The target is the polynucleotide kinase PNKP phosphatase domain-containing protein from Thermoprotei.

Target sequence: MSSSERLWERRVCIFDIDGVLLDVSKRYDIAYKTDPRKGRLFWQTFFSEDLLKYDVPLEIGIQNIFRCVNEKKRVIIISGRPKRLRKATEEQLREIGVLKEVHYQLLFLREDDDYRKSYIYKLEVLKRLAREYVIEEVHDDDENFLREIERLFPDVKLYLYDNGRTKEFRRQRLF

Starting binder: MTLAEAFKENLGLTRFKKNPRLFLFLVKQYAKDFSDEEELELFKRLVKKYMKENGIDEEVDFD

Folding the sequences together gives this model.
Amino acid sequence: MSSSERLWERRVCIFDIDGVLLDVSKRYDIAYKTDPRKGRLFWQTFFSEDLLKYDVPLEIGIQNIFRCVNEKKRVIIISGRPKRLRKATEEQLREIGVLKEVHYQLLFLREDDDYRKSYIYKLEVLKRLAREYVIEEVHDDDENFLREIERLFPDVKLYLYDNGRTKEFRRQRLF
Amino acid sequence: MTLAEAFKENLGLTRFKKNPRLFLFLVKQYAKDFSDEEELELFKRLVKKYMKENGIDEEVDFD
Repeated sequence: MSSSERLWERRVCIFDIDGVLLDVSKRYDIAYKTDPRKGRLFWQTFFSEDLLKYDVPLEIGIQNIFRCVNEKKRVIIISGRPKRLRKATEEQLREIGVLKEVHYQLLFLREDDDYRKSYIYKLEVLKRLAREYVIEEVHDDDENFLREIERLFPDVKLYLYDNGRTKEFRRQRLF
Repeated sequence: MTLAEAFKENLGLTRFKKNPRLFLFLVKQYAKDFSDEEELELFKRLVKKYMKENGIDEEVDFD
């Protein structure tokens, strides 16, 4: 009678961090002043562990994590942050009430030497997850990422984040 | 680790001190997860202590 299979373990909501759970605008501004061309020095500064302290919680993204958990869906976080920030990132999430093994099960960060556009990395991870999970929702502030998901996974609900607010993302009707 | 213990560790973090709205939201969410009345009462005491220590003058609805 008892099955060890858990239905919610297969249904997944995907969340970004920067721009979804955390307002990173101050960190961005500091990096921009350091390197306005947004080259290597910009990104080294932007992903400096010391600057993470300037990030501010975004309530709507955090509320949506708890909504997904309450709906019995697994939360997986996919971020364009480098792996060297894993410990600091997990602590930062803990500081805003989002706990490892309680609210999210997996945190994907990219290799420190992965210089691809962030959405290319995230799409690679999402495709691998789609082999094992039913992806129901994606929460991200990158419109290019959401547009590619819409093309590849038309049944997934997409939430676009802009300045801490969110709306369901859909291809514009061009009848 | 119990849910009350997890919440207690979060109370030590500086981010809650400057964001009472997020704190109150989290209180409501964590309160829904208790099935043990003794743990819920411990949680309520931790919330009240935090609010007193940080000057948060709000009523908390533990629906």

Every structure and binding outcome below is computed rather than measured.

## Mutant 1

The mutant with L to Y at position 13, R to K at 21 and L to W at 26 is a weaker predicted binder than the incumbent, the starting design. Originally, binder L13 rests on target E95, binder R21 forms a salt bridge with target E59, and binder L26 lies against target F66 and G97. The mutant cannot be placed reliably. The larger rings may crowd the interface, but no swap is tested separately.

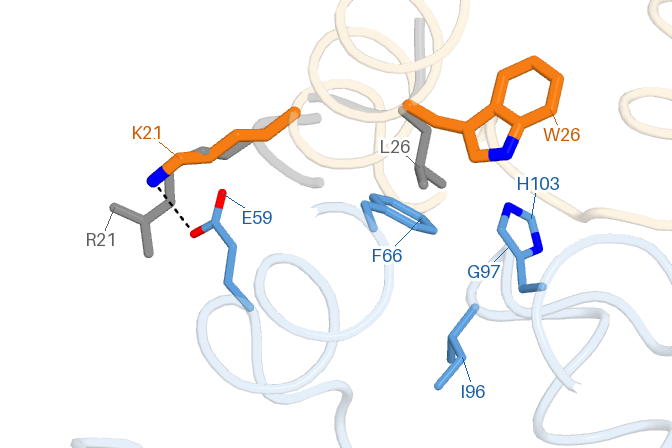
L to W at 26 and R to K at 21 near target E59, F66 and G97, with old side chains gray, new ones orange and target residues blue. Dashes in these pictures mark polar contacts in a single prediction; the text follows the consensus of the predictions, so the two can differ.

## Mutant 2

Swapping E to K at position 9, R to Q at 15 and R to A at 21 weakens predicted binding. The original residues form salt bridges with target R94, E95 and E59 respectively, and binder R15 also hydrogen-bonds to the target's D55 backbone. Reversing or removing these charges plausibly explains why no dependable pose emerges.

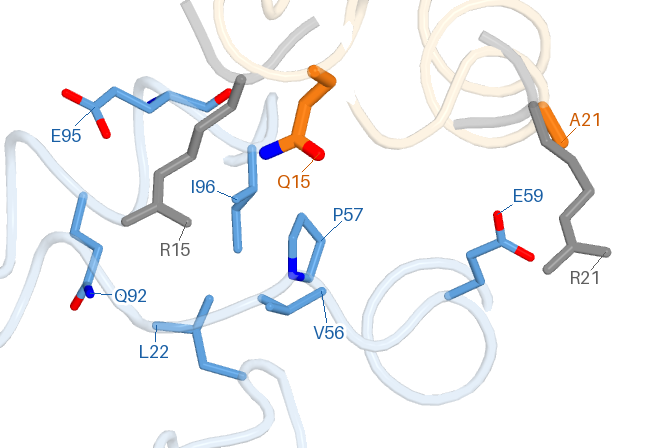
R to Q at 15 and R to A at 21, overlaid on the incumbent's pose near target E59 and E95.

## Mutant 3

For Y to V at position 30, the computed call is worse. Binder Y30 packs against target F66, L99 and H103 and hydrogen-bonds to the target's G97 backbone. Valine has neither the ring nor the hydroxyl, a likely reason its binding mode is uncertain.

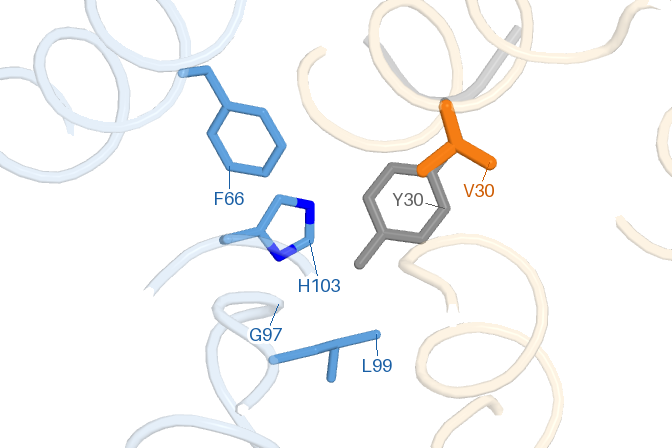
Y to V at 30, overlaid on the incumbent's pose near target F66, G97, L99 and H103.

## Mutant 4

N to V at position 19 brings a predicted loss in complex formation. Binder N19, in the loop before helix 2, only grazes target P57 and E59, yet the mutant has no trustworthy pose. These contacts do not explain the result.

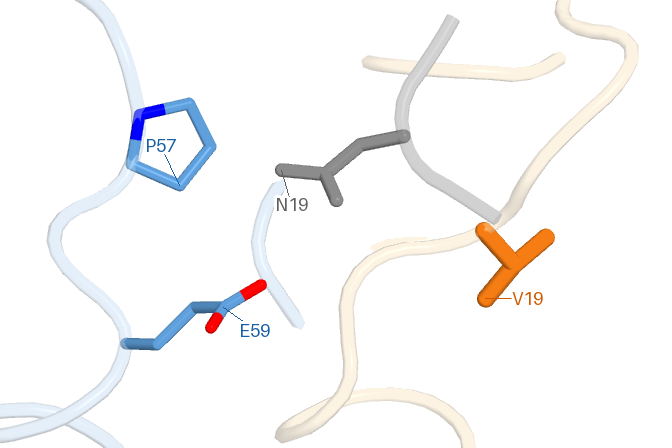
N to V at 19, overlaid on the incumbent's pose near target P57 and E59.

## Mutant 5

Modelled binding is impaired by L to I at position 22. Binder L22, in helix 2, sits against target P57 and I62, whereas the mutant's placement is unresolved. Isoleucine is similarly hydrophobic but branches nearer the backbone, so shape may matter here.

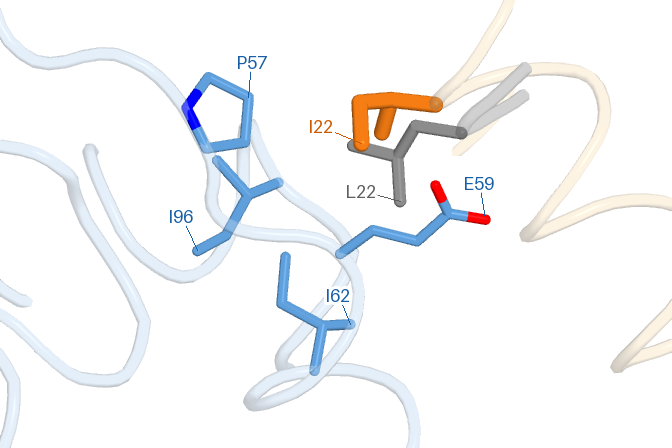
L to I at 22, with target P57, E59, I62 and I96.

## Mutant 6

The mutant with L to M at position 26 is expected to bind more weakly than the incumbent. Binder L26 covers target F66 and G97, and methionine yields no reliable complex. Its longer, more flexible chain may fit this spot less snugly.

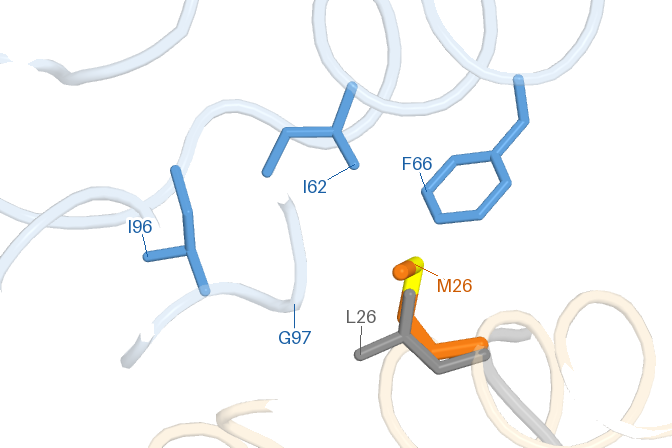
L to M at 26, overlaid on the incumbent's pose near target F66 and G97.

## Mutant 7

Together, N to R at position 10, L to K at 22 and F to Y at 25 weaken predicted binding. Binder N10 skims target R94, G97 and L99, binder L22 meets target P57 and I62, and binder F25 meets target Q63 and F66. The mutant's pose is uncertain. Charges and a hydroxyl may be costly to bury on this largely nonpolar surface.

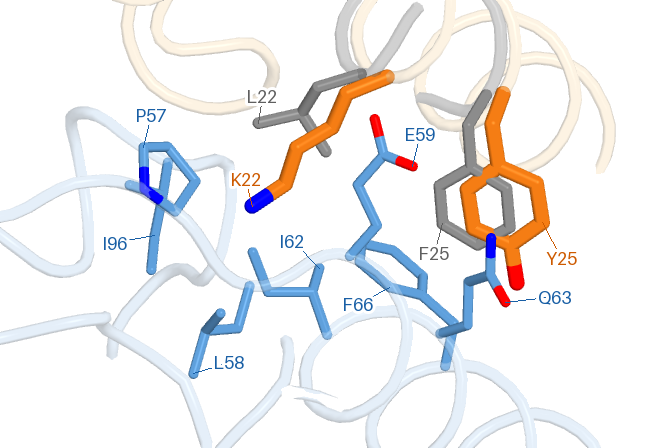
F to Y at 25 and L to K at 22, overlaid on the incumbent's pose near target P57, I62, Q63 and F66.

## Mutant 8

For D to L at position 33, the computed call is better. Binder D33, late in helix 2, has no stable partner, whereas leucine packs against target F66, V69 and N70. Covering this mostly hydrophobic patch probably drives the gain. Binder F25 also trades target F66 for E59 and I62, while binder L22 leaves target I62 and binder R15 loses its bond to the target's D55 backbone. This mutant becomes the incumbent.

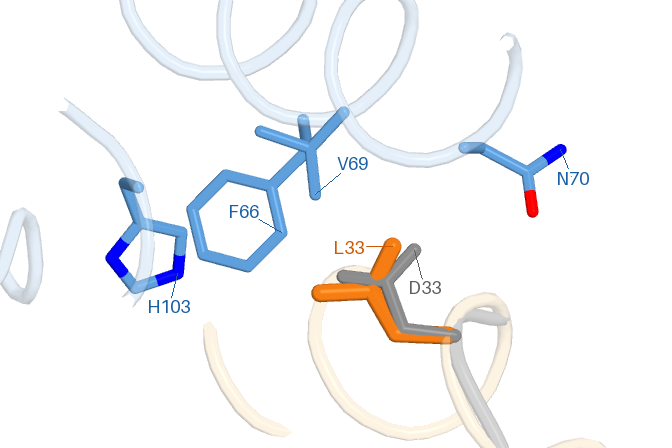
D to L at 33, with the old binder overlaid on the new pose near target F66, V69 and N70.

## Mutant 9

Q to G at position 29 causes a large predicted loss in complex formation. Binder Q29 lies across target Q63 and F66. Glycine removes that side chain and tends to destabilize helices, and either effect could explain the lack of a credible pose.

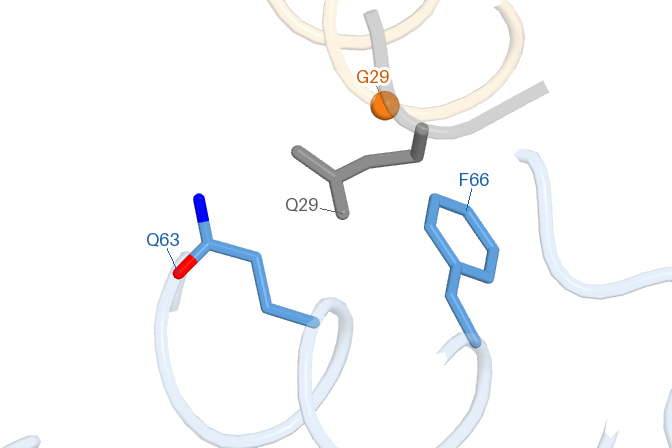
Q to G at 29, with target Q63 and F66.

## Mutant 10

Modelled binding is severely impaired by L to W at position 13, F to V at 25 and L to F at 33. In the incumbent, binder L13 contacts target R94, binder F25 contacts target E59, I62 and Q63, and binder L33 contacts target F66, V69 and N70. Every swap changes the size of a packed side chain, and the mutant cannot be positioned with confidence. Their separate effects are unknown.

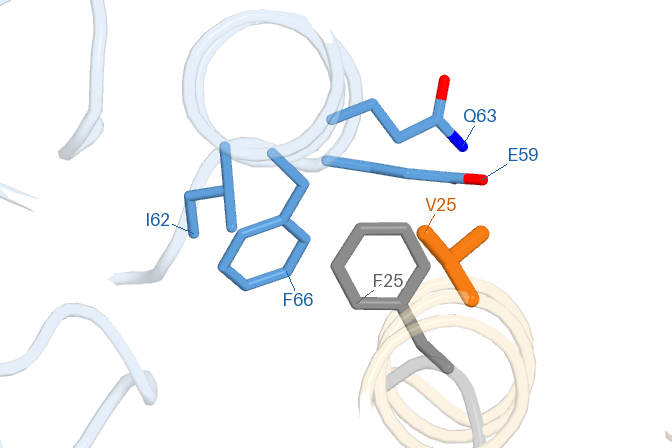
F to V at 25, with target E59, I62, Q63 and F66.

## Mutant 11

The mutant with A to D at position 6, F to W at 25 and Q to V at 29 is a weaker predicted binder than the incumbent. The pose shifts, and binder position 6 brushes target H103 instead of L99 and V102. Binder W25 leaves target Q63 but reaches P57 and I96, hydrogen-bonding to the latter's backbone, while binder V29 adds target I62.

Elsewhere, binder L3 reaches target N70, binder N10 bonds to the target's G97 backbone, and binder L13 moves from target R94 to L99. However, the salt bridges from binder R15 and R21 to target E95 and E59 disappear, which may outweigh the new contacts.

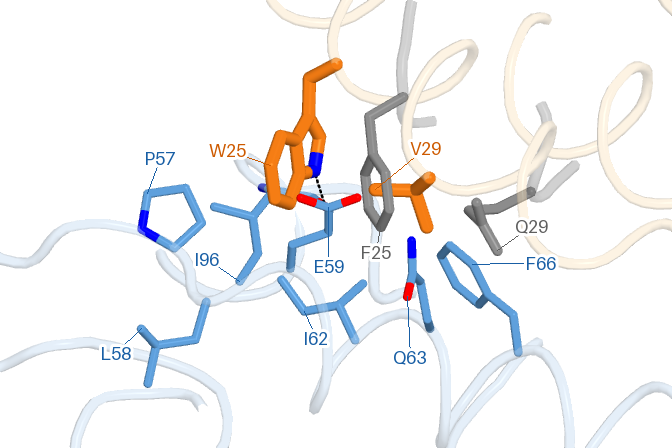
F to W at 25 and Q to V at 29, with target P57, I62, Q63, F66 and I96.

## Mutant 12

Swapping T to K at position 14, L to Y at 22 and F to N at 25 greatly weakens predicted binding. Binder T14 has no lasting contact, but binder L22 touches target P57 and binder F25 spans target E59, I62 and Q63. No convincing pose remains. Making both helix 2 residues more polar is a possible cause, though neither swap is isolated.

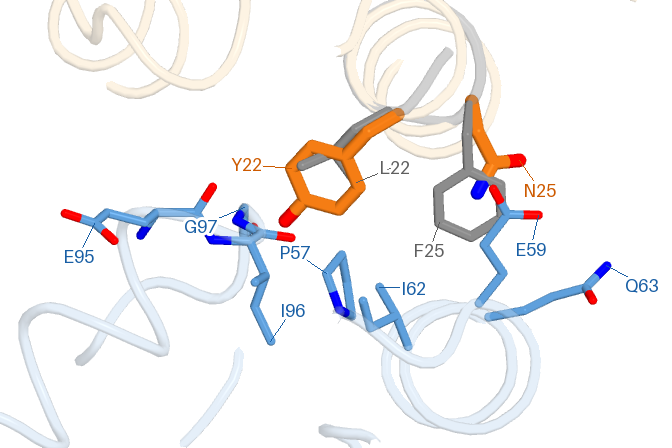
L to Y at 22 and F to N at 25, overlaid on the incumbent's pose near target P57, E59, I62 and Q63.

## Mutant 13

For N to V at position 10, the computed call is far better. Binder N10, in helix 1, hydrogen-bonds to the target's R94 backbone and touches target L99. Valine gives up that bond and nestles against target G97 and L99, while binder L26 loses target F66. A compact nonpolar group apparently suits this target loop better than an amide that must shed water to bind. This mutant becomes the incumbent.

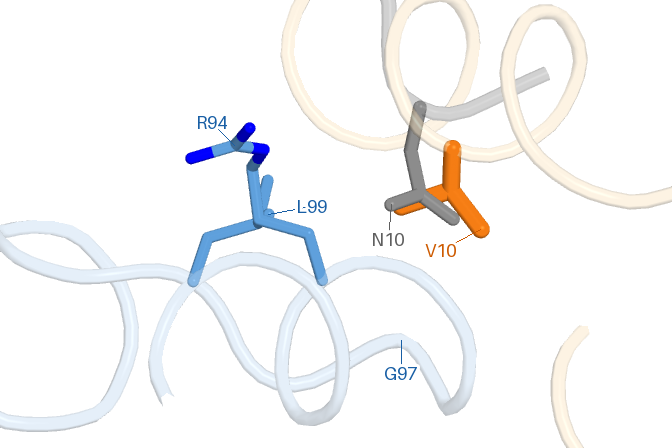
N to V at 10, with target R94, G97 and L99.

## Mutant 14

L to D at position 3, L to A at 26 and Y to P at 30 bring a large predicted loss in complex formation. Binder L3 has only marginal contact with target V102, but binder L26 rests on target I96 and G97, and binder Y30 engages target F66, G97 and H103. The mutant has no reliable placement. Alanine and proline strip away packing surface, and proline may also kink helix 2.

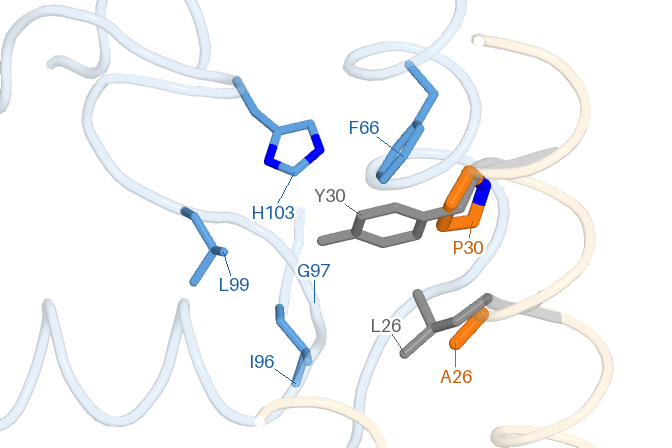
Y to P at 30 and L to A at 26, overlaid on the incumbent's pose near target F66, I96, G97 and H103.

## Mutant 15

Modelled binding is impaired by Q to L at position 29. Leucine keeps glutamine's contacts with target Q63 and F66 and adds I62, but the salt bridge between binder E9 and target R94 is lost. The extra hydrophobic contact may come at the expense of the fit across the rest of the interface.

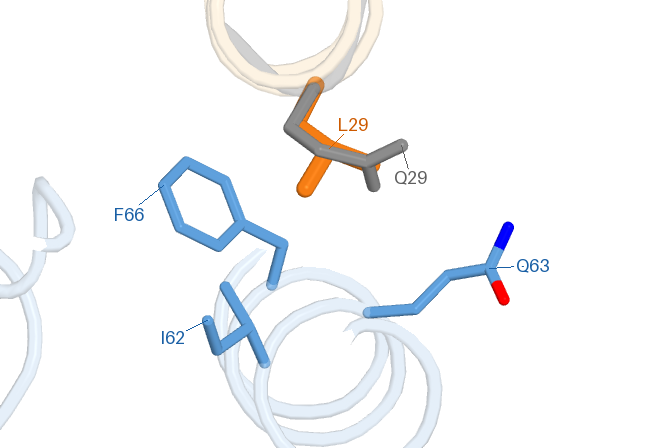
Q to L at 29, with target I62, Q63 and F66.

## Mutant 16

The mutant with Q to S at position 29 is a far weaker predicted binder than the incumbent. Serine still touches target F66 and hydrogen-bonds to target Q63 instead of packing against it. Binder L26 trades target I96 for F66, binder L22 leaves target P57, and binder E9 loses its salt bridge with target R94. As with glycine, the side chain may be too small to support the surrounding contacts.

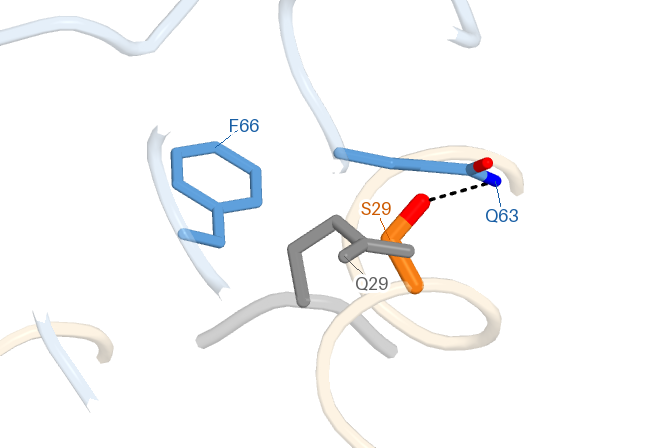
Q to S at 29, with target Q63 and F66.

## Mutant 17

Combining T to E at position 14, Q to L at 29 and A to M at 31 sharply weakens predicted binding. Binder T14 hydrogen-bonds to the target's E95 backbone, binder Q29 meets target Q63 and F66, and binder A31 has no consistent partner. The mutant's pose is unresolved. The drop exceeds that from the position 29 swap alone, perhaps because target E95 repels the new glutamate.

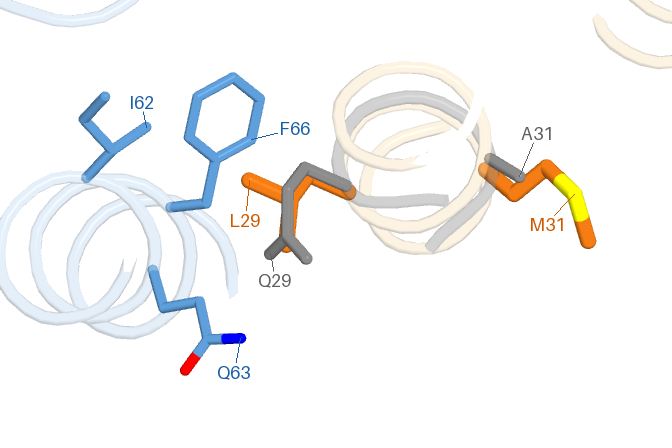
Q to L at 29 and A to M at 31, with target I62, Q63 and F66.

## Mutant 18

For A to K at position 6, the computed call is worse. Lysine contacts target V102 just as alanine does, while binder V10 loses target G97. The longer chain gains no partner and may nudge helix 1 out of its best fit.

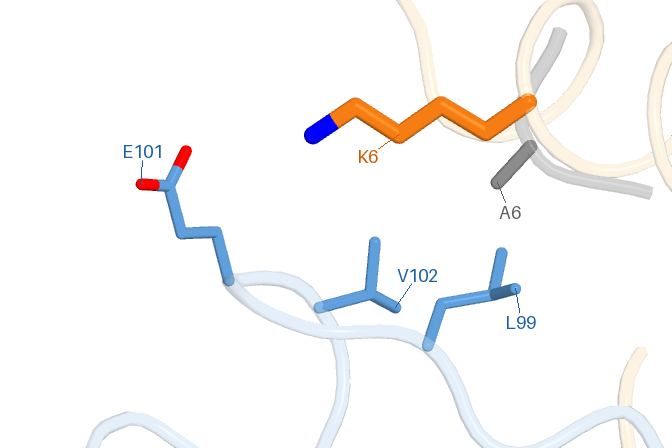
A to K at 6, with target L99, E101 and V102.

## Mutant 19

A to K at position 6, L to F at 22 and S to E at 35 bring a predicted gain in complex formation. Binder K6 now reaches target L99 as well as V102. Binder F22 extends beyond leucine's contact with target P57 to E59, I62 and I96. Binder E35 forms a salt bridge with target K72, where serine had no regular partner. Binder L3 also settles on target V102 and binder R15 bonds to the target's K53 and D55 backbones, although binder L33 loses target N70.

Because the position 6 swap alone is predicted to be unfavorable, the wider aromatic packing and new charge pair are likelier sources of the gain, though neither is isolated. All three swaps are carried forward.

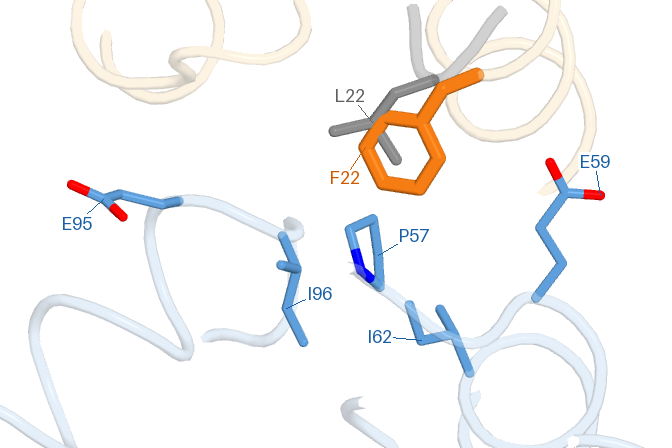
L to F at 22, with target P57, E59, I62 and I96.

## What the predictions favor

Mutant 19 is the best design overall, with a confidently modelled interface and far stronger predicted binding than the start. It carries A to K at 6, N to V at 10, L to F at 22, D to L at 33 and S to E at 35.

Final binder: MTLAEKFKEVLGLTRFKKNPRFFLFLVKQYAKLFEDEEELELFKRLVKKYMKENGIDEEVDFD

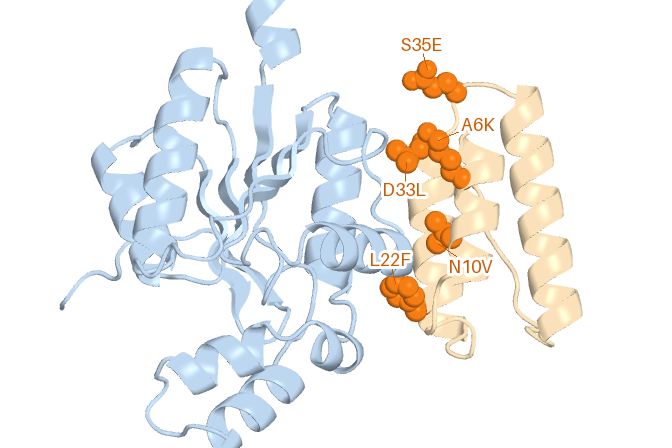
The final complex, with the target pale blue, the binder pale orange and side chains that differ from the start as orange spheres.

The predictions favor a largely hydrophobic binder face with well-matched shapes. The clearest evidence is for compact, nonpolar V10 against target L99 and for L33 against target F66. Between them, the binder's helix 2 presents F22 and F25 to the surface around target I62, L26 to target G97, and Y30 to target F66, H103 and the G97 backbone. Binder position 29 prefers glutamine, long and polar-tipped, against target Q63 and F66.

Around this core, the best model pairs opposite charges: binder E9, R15, R21 and E35 with target R94, E95, E59 and K72 respectively. Binder T14 and R15 also anchor the loop to the target's backbone.

The predictions disfavor shrinking binder positions 29 or 30, replacing N19 with valine, and removing the charge pairs together. Hydrophobicity alone is not enough, since isoleucine at 22, methionine at 26 and leucine at 29 each lower predicted binding.